Designing a minibinder for a bacterial ribonuclease H

The target is ribonuclease H from a Patescibacteria bacterium, and the sequence used may be one domain of the protein. Enzymes of this family cleave the RNA strand of RNA–DNA hybrids.

Target sequence: MKNNIIAFTDGSSLGNPGLGGWGAVVVFGSDKVLEIGGREQKTTNNRMELTAAIEALRAMDDTRGDIEIRTDSQYVKNGITKWVYGWQQKDWKTATKESVWNRDLWEILVEEEKNRKRFGDVLWQYVAGHIGHAGNERADVIAVAFAKKGSETLFNGAVSDYKIDLSKKVNTKISAELLEKKARAKQKAYSYLSLVDGILKRHTVWAECEARVKNKKAKFRKTISMKDEKNILDEWGVSFEDQ

Starting 69-residue binder: MDDDAEIQSMIAISGGENLAVYVYPKGTYRIYIVKPDGKKVEVKYKDLPKRLKKFVESVAKRYNLKIVD

Folding the sequences together gives this model.
Amino acid sequence: MKNNIIAFTDGSSLGNPGLGGWGAVVVFGSDKVLEIGGREQKTTNNRMELTAAIEALRAMDDTRGDIEIRTDSQYVKNGITKWVYGWQQKDWKTATKESVWNRDLWEILVEEEKNRKRFGDVLWQYVAGHIGHAGNERADVIAVAFAKKGSETLFNGAVSDYKIDLSKKVNTKISAELLEKKARAKQKAYSYLSLVDGILKRHTVWAECEARVKNKKAKFRKTISMKDEKNILDEWGVSFEDQ
Amino acid sequence: MDDDAEIQSMIAISGGENLAVYVYPKGTYRIYIVKPDGKKVEVKYKDLPKRLKKFVESVAKRYNLKIVD
């Protein structure tokens, strides 16, 4: 029977750039749990997600076994499993000849994955948000705590002593809705929409949207793309043309 | 002093204690054992067990630091 290592990783940022944190929970089969985390004063969410993955891999050292990295970052998942091949062939340039962002961390992550493959297979798993995945929920707590407070109590010990039940699942109906909300919260805003007294407004800054809706019966949403904005407006039954 | 660190990386040791690497402007760093109550005790790289040395080395590689004792 293979000795599987599972790592749950998460990154968080209070601005873009801004204070950020990262966290990881590394589970060595049924034996041990190791927590790691950190903070950076001026960083981005994507850099913290990459850092969490890098440090999770390094924490496994030369321990033999197949590994599974569970991340709620499509950026990390798609980059390491799809995009990095093309980037390396094009000397880390995009199709428009611009330098790939976070190349420094990507080069480290690629090297760490290659080194890990000497000790077992590597599987990257995307987890849409982290609700219902106790390990990713804990990694999020670590990341947020480091971003906000610069510290968190970290565990290293036997699985039997770990207070978080890593096998536990939550009701998928409620969890799916919360997972979508969490996943959207990690993505950059395309816009913020507010609807107050039937009057629709688009904002580029959260503070403006917040000020408009504060202490009112209003609808408001962050959007993550032009298509997402249109879908939300359809959901609300409004459009800018009807204003 | 710790508010001056640009980067903090921590790995659990045991009993609620963490090994912490604090990286400052100009690439200097300090290593601490952080107690559960938040108190810090500075330690040297050479005095760390192998696993904790490897964590310091990981931070150093990630931030291009030179490890010294």

The site spans the target strand from L34 to E40, the adjoining Q41, a helical face carrying E55 and R58, and the stretch from F146 to N156. The binder's first strand pairs with the target strand, backbone to backbone, while its helix lies against the helical face. All structures and binding effects here are computed estimates, with no experimental test behind them. Each replacement is made in the binder and judged against the current lead, initially the starting design.

The first design is E57→Y, at a helix glutamate that only grazes target R58. The modelled interaction gets weaker. The tyrosine finds no stable partner, and binder K61 loses its salt bridge to target E111. Removing a negative charge near an arginine may contribute, but the contacts offer no firm explanation.

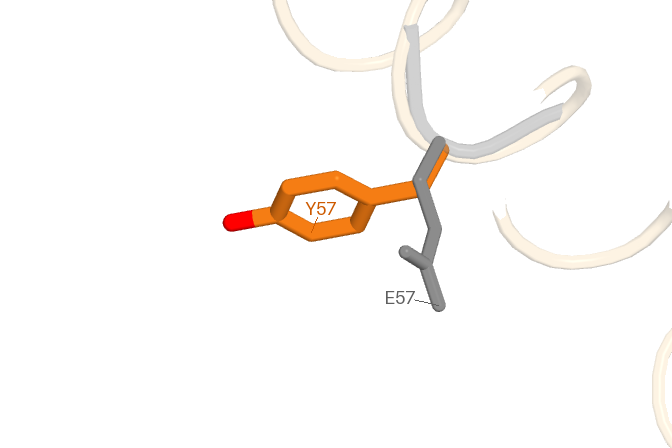
E57→Y, with no target residue near enough to draw; close-ups show old side chains in gray, new ones in orange and target residues in blue. Dashes in these pictures mark polar contacts in a single prediction; the text follows the consensus of the predictions, so the two can differ.

D4→N removes the charge from a loop residue that brushes target Q41. Predicted binding is essentially unchanged. N4 makes no lasting contact, suggesting that this position matters little, and binder R62 gains packing against target L105.

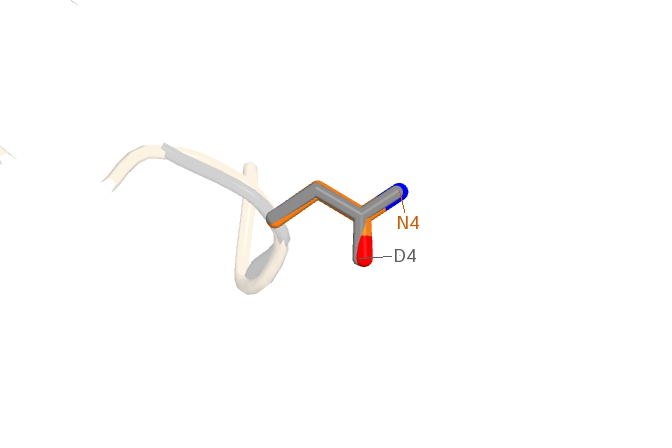
D4→N, with no target residue close enough to show.

Next, A12→L comes with R62→V. Binder A12 hydrogen-bonds through its backbone to target E35 and N156 and nestles against L154, F155 and N156. Binder R62 rests on target T51 and E55, forming a salt bridge with the latter. The modelled interaction becomes far weaker, and no reliable pose emerges. Leucine may crowd the strand, and valine cannot form the salt bridge, but their effects cannot be separated.

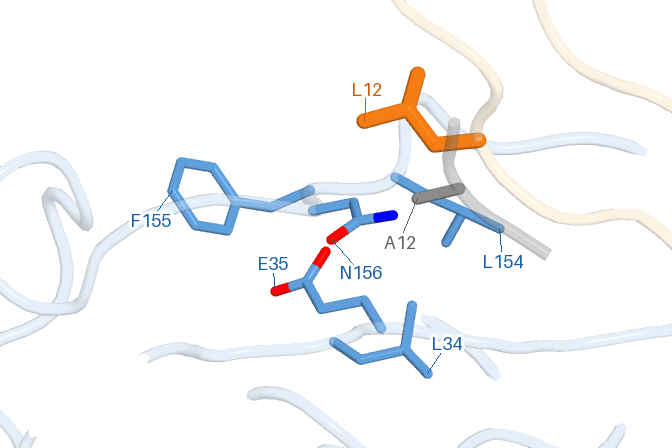
A12→L beside target L34, E35, L154, F155 and N156.

I7→P replaces a strand residue that lies against target E40. Predicted binding falls sharply, leaving the binder's placement uncertain. Proline lacks a backbone NH and restricts backbone shape, so it probably distorts the pairing strand.

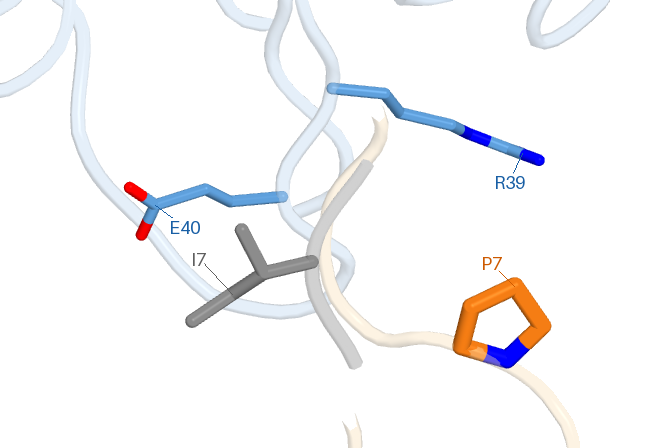
I7→P near target R39 and E40, laid onto the earlier pose.

Another design combines S9→G with A12→L. Binder S9 lightly touches target W22, G37 and G38, while A12 sits against target L154 through N156. The result is a much weaker modelled interaction with no dependable pose. Leucine at 12 is now common to two large losses, which suggests crowding, although glycine could also loosen the strand.

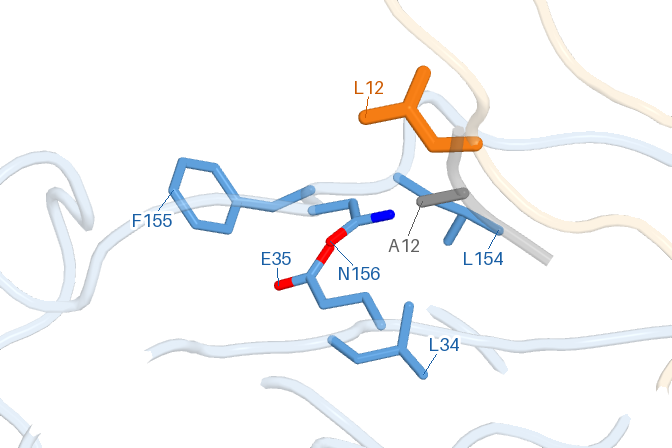
A12→L with target L34, E35, L154, F155 and N156.

I7→W and Q8→S alter neighbors in the strand. I7 contacts target E40, and Q8 both pairs with the backbone of target R39 and leans on that residue. The modelled interaction holds level. W7 still meets E40, and S8 keeps the backbone bond without the packing. Binder S58 stops packing against target R58, and the bridge from binder K61 to target E111 lapses. Preserved strand pairing may explain the tolerance.

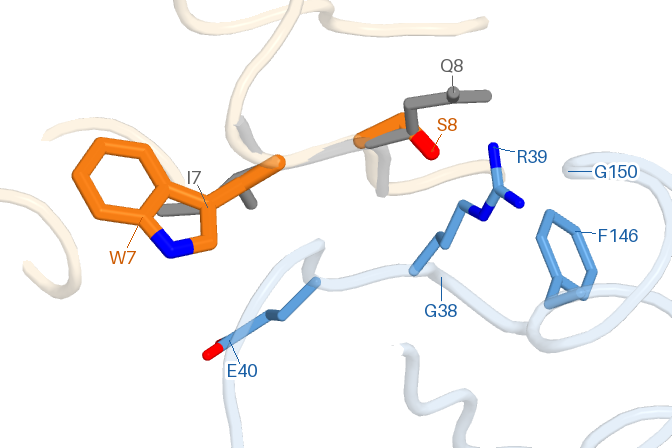
I7→W and Q8→S near target G38, R39, E40, F146 and G150.

Q8→E with S9→T changes the residue paired with target R39 and the serine skimming target W22, G37 and G38. This time the modelled interaction weakens. E8 gains a salt bridge to R39 but loses the backbone bond, and T9 has no persistent contact. Binder N18 also loses its hydrogen bond to target E152, and binder K61 its bridge to target E111. The new charge pair apparently cannot compensate, though neither replacement is tested alone.

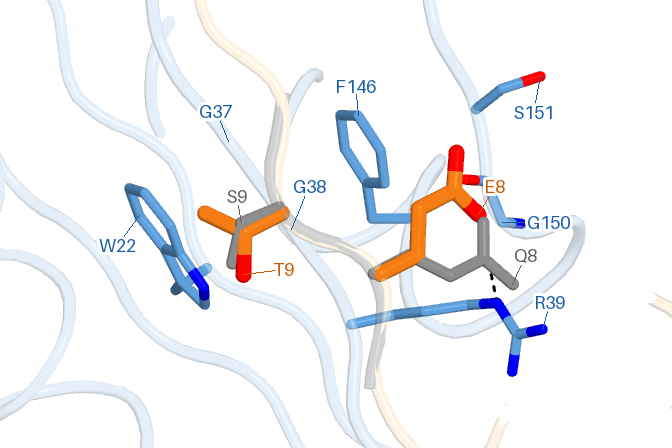
Q8→E and S9→T amid target W22, G37, G38, R39, F146, G150 and S151.

Q8→S returns with S58→R. Q8 pairs with target R39, while binder S58 hydrogen-bonds to target E55 and R58. There is no appreciable change in predicted binding. S8 retains the strand pairing, and the new arginine packs against target R58 without serine's hydrogen bonds. Binder K61 leaves target R58 and E111, and binder R62 trades packing on target E55 for a salt bridge to E40. These shifts may roughly cancel.

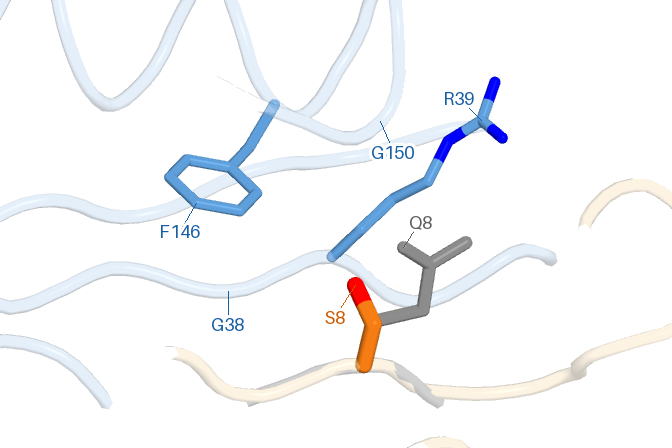
Q8→S beside target G38, R39, F146 and G150.

A12→Q puts a longer, polar side chain at the alanine bonded to target E35 and N156. The modelled interaction gets weaker and the pose changes. Q12 now pairs with target G37, touches F146 and L154, and hydrogen-bonds to the backbone of E152. The strand seems to slide, plausibly because glutamine does not fit where alanine sat.

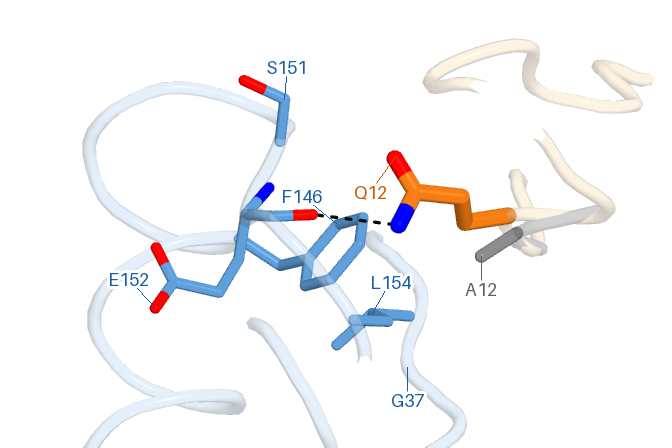
A12→Q with target G37, F146, S151, E152 and L154, the old binder laid onto the new pose.

K61→P replaces a helix lysine that bridges to target E111 and E112 but sits near the like-charged target R58. A large drop in predicted binding follows. P61 only skims that arginine, and binder S58 loses its hydrogen bond to it. Binder R62 again exchanges packing on target E55 for a bridge to E40. Proline probably disrupts the helix, beyond simply removing the lysine's salt bridges.

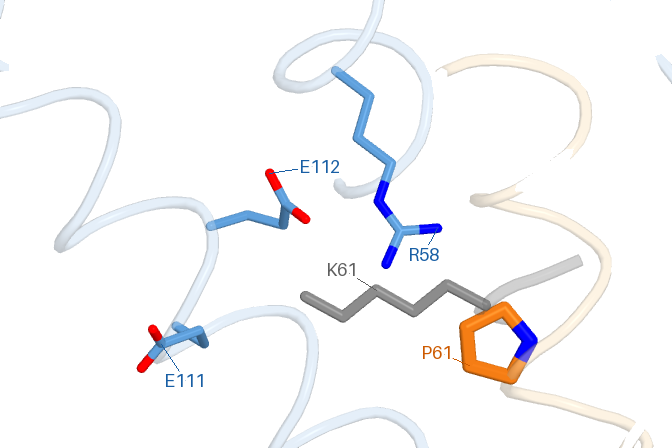
K61→P near target R58, E111 and E112.

E6→M is paired with R62→K. Binder E6 makes a backbone bond with target Q41, and R62 contacts target T51 and E55. The modelled interaction is much weaker, with no trustworthy pose. Lysine keeps the charge but lacks arginine's broad hydrogen-bonding group, which may matter here. The methionine could equally be responsible.

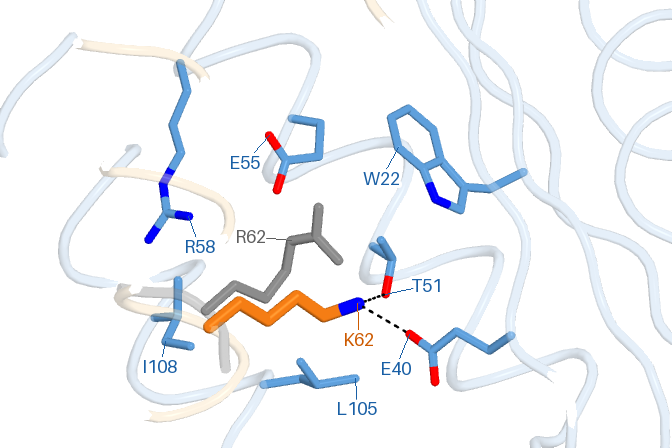
R62→K among target W22, E40, T51, E55, R58, L105 and I108.

A12→I alone introduces a branched side chain at the alanine tucked against target L154, F155 and N156. Predicted binding weakens greatly, and the binder has no convincing placement. Isoleucine normally suits strands, so lack of room is the likely cause, as with leucine and glutamine.

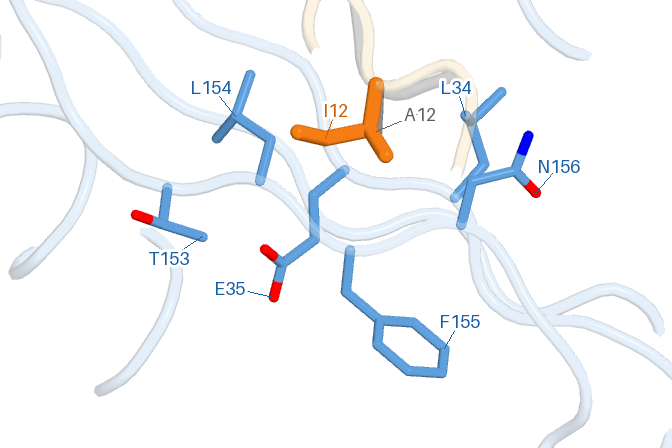
A12→I near target L34, E35 and T153 through N156, laid onto the earlier pose.

F55→Y adds a hydroxyl to a binder helix residue that just reaches target E55. The modelled interaction stays about the same, although the pose differs. Y55 makes only glancing contact with target R39, E40, E55 and R58, so the hydroxyl appears to find no useful partner.

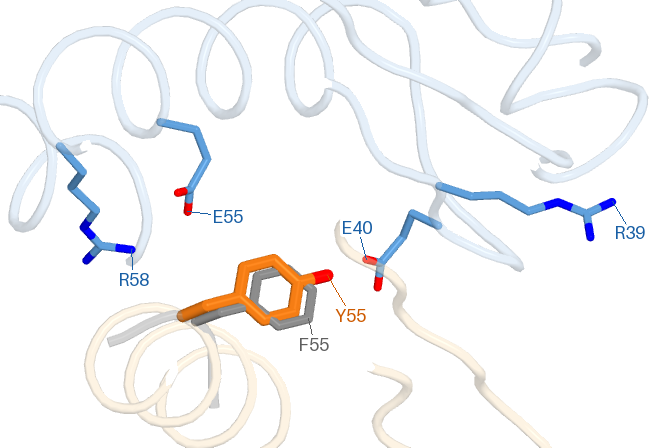
F55→Y with target R39, E40, E55 and R58, the old binder laid onto the new pose.

D4→N and S14→P change loop residues that lightly touch target Q41 and N156, respectively. The modelled interaction gets stronger, and this design becomes the current lead. N4 again has no stable contact, while P14 packs against N156. Binder Q8 gains a hydrogen bond to the backbone of target G150, though binder I13 and N18 lose theirs to target N156 and E152. Since D4→N alone was neutral, proline is the likely contributor, perhaps by stiffening the loop just beyond the strand.

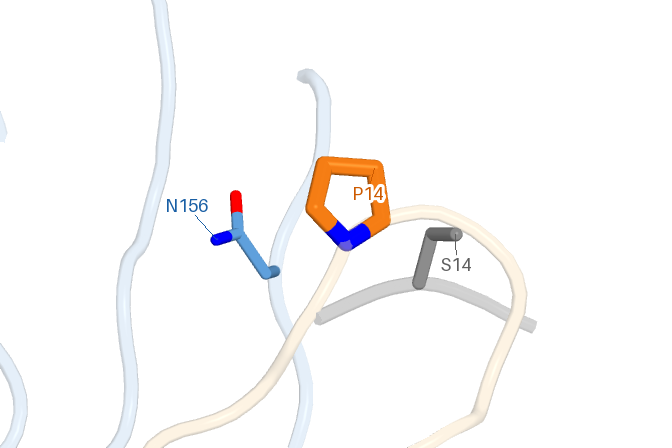
S14→P beside target N156.

On this lead, R51→Q and S58→P alter the helix. Binder R51 lies near the like-charged target K32, and S58 hydrogen-bonds to target E55 and R58. Predicted binding becomes far weaker. Q51 has no regular contact, and P58 touches target R58 without the hydrogen bonds. Binder K54 and R62 lose packing against target D61 and T51, respectively. A helix distorted by proline is plausible, though the pair leaves this unproven.

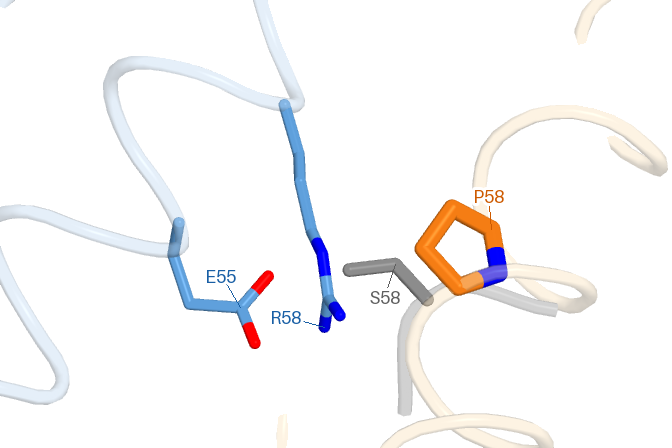
S58→P near target E55 and R58.

A12→G removes the methyl group from the alanine lying against target L154, F155 and N156. The modelled interaction strengthens, making this the current lead, with N4 and P14 retained. G12 gives up the packing but keeps its backbone bonds to target E35 and N156. Binder N18 gains a hydrogen bond to the backbone of target L154, and binder R62 a salt bridge to target E40. Even alanine may be a little large here, with glycine letting the backbones settle together.

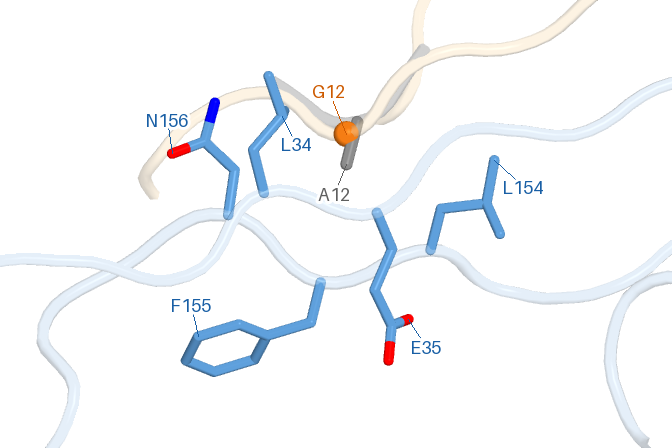
A12→G with target L34, E35, L154, F155 and N156.

M10→K comes with K61→E. Binder M10 pairs with target G37 and rests on F146, while K61 in the current lead sits near target R58 without its earlier salt bridges. The modelled interaction grows stronger, and both replacements are kept. K10 preserves methionine's contacts, adds packing against target L154, and hydrogen-bonds to S151 and the backbone of E152. E61 forms a salt bridge with target R58. Binder Q8 gains a hydrogen bond to target S151, while binder S58 loses a backbone bond to target R58 and binder R62 its bridge to target E40. Lysine's greasy stem and polar tip seem suited to their surroundings, and glutamate turns repulsion into attraction, but neither can be credited separately.

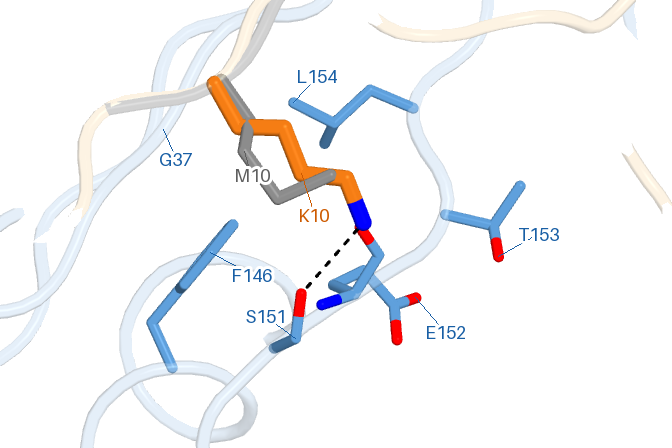
M10→K among target G37, F146, S151, E152, T153 and L154.

This design is the best overall, carrying D4→N, M10→K, A12→G, S14→P and K61→E. Its modelled interaction is far stronger than that of the starting design, and its interface is confidently predicted.

Final binder: MDDNAEIQSKIGIPGGENLAVYVYPKGTYRIYIVKPDGKKVEVKYKDLPKRLKKFVESVAERYNLKIVD

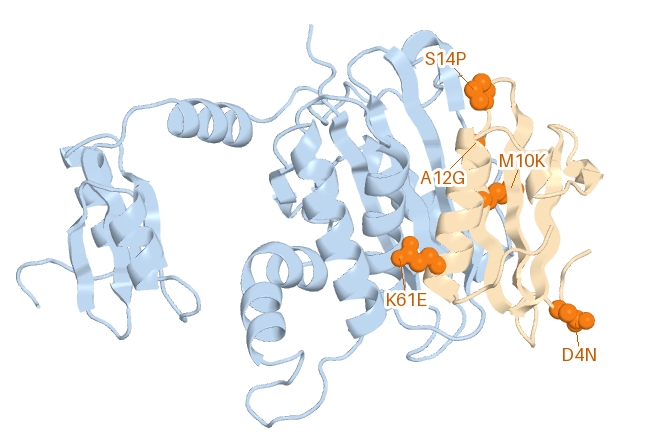
The final complex, with the target in pale blue, the binder in pale orange and side chains that differ from the start as orange spheres.

The predictions favor a binder whose positions 6, 8, 10 and 12 pair with the backbones of target Q41, R39, G37 and E35. Along this strand they favor glycine at 12, a long side chain with a polar tip at 10, and hydrophobic residues at 7 and 11, lying against target E40 and against L34 and I36, respectively. Proline suits loop position 14, beside target N156. In the helix, the best model uses binder K54 against target D61, binder S58 and R62 against target E55, binder Y63 against target E40, and an acidic residue at 61 facing target R58, though these are not individually established as necessary. The predictions disfavor anything larger than alanine at 12, proline within the pairing strand or contact helix, and trading a backbone bond for a salt bridge.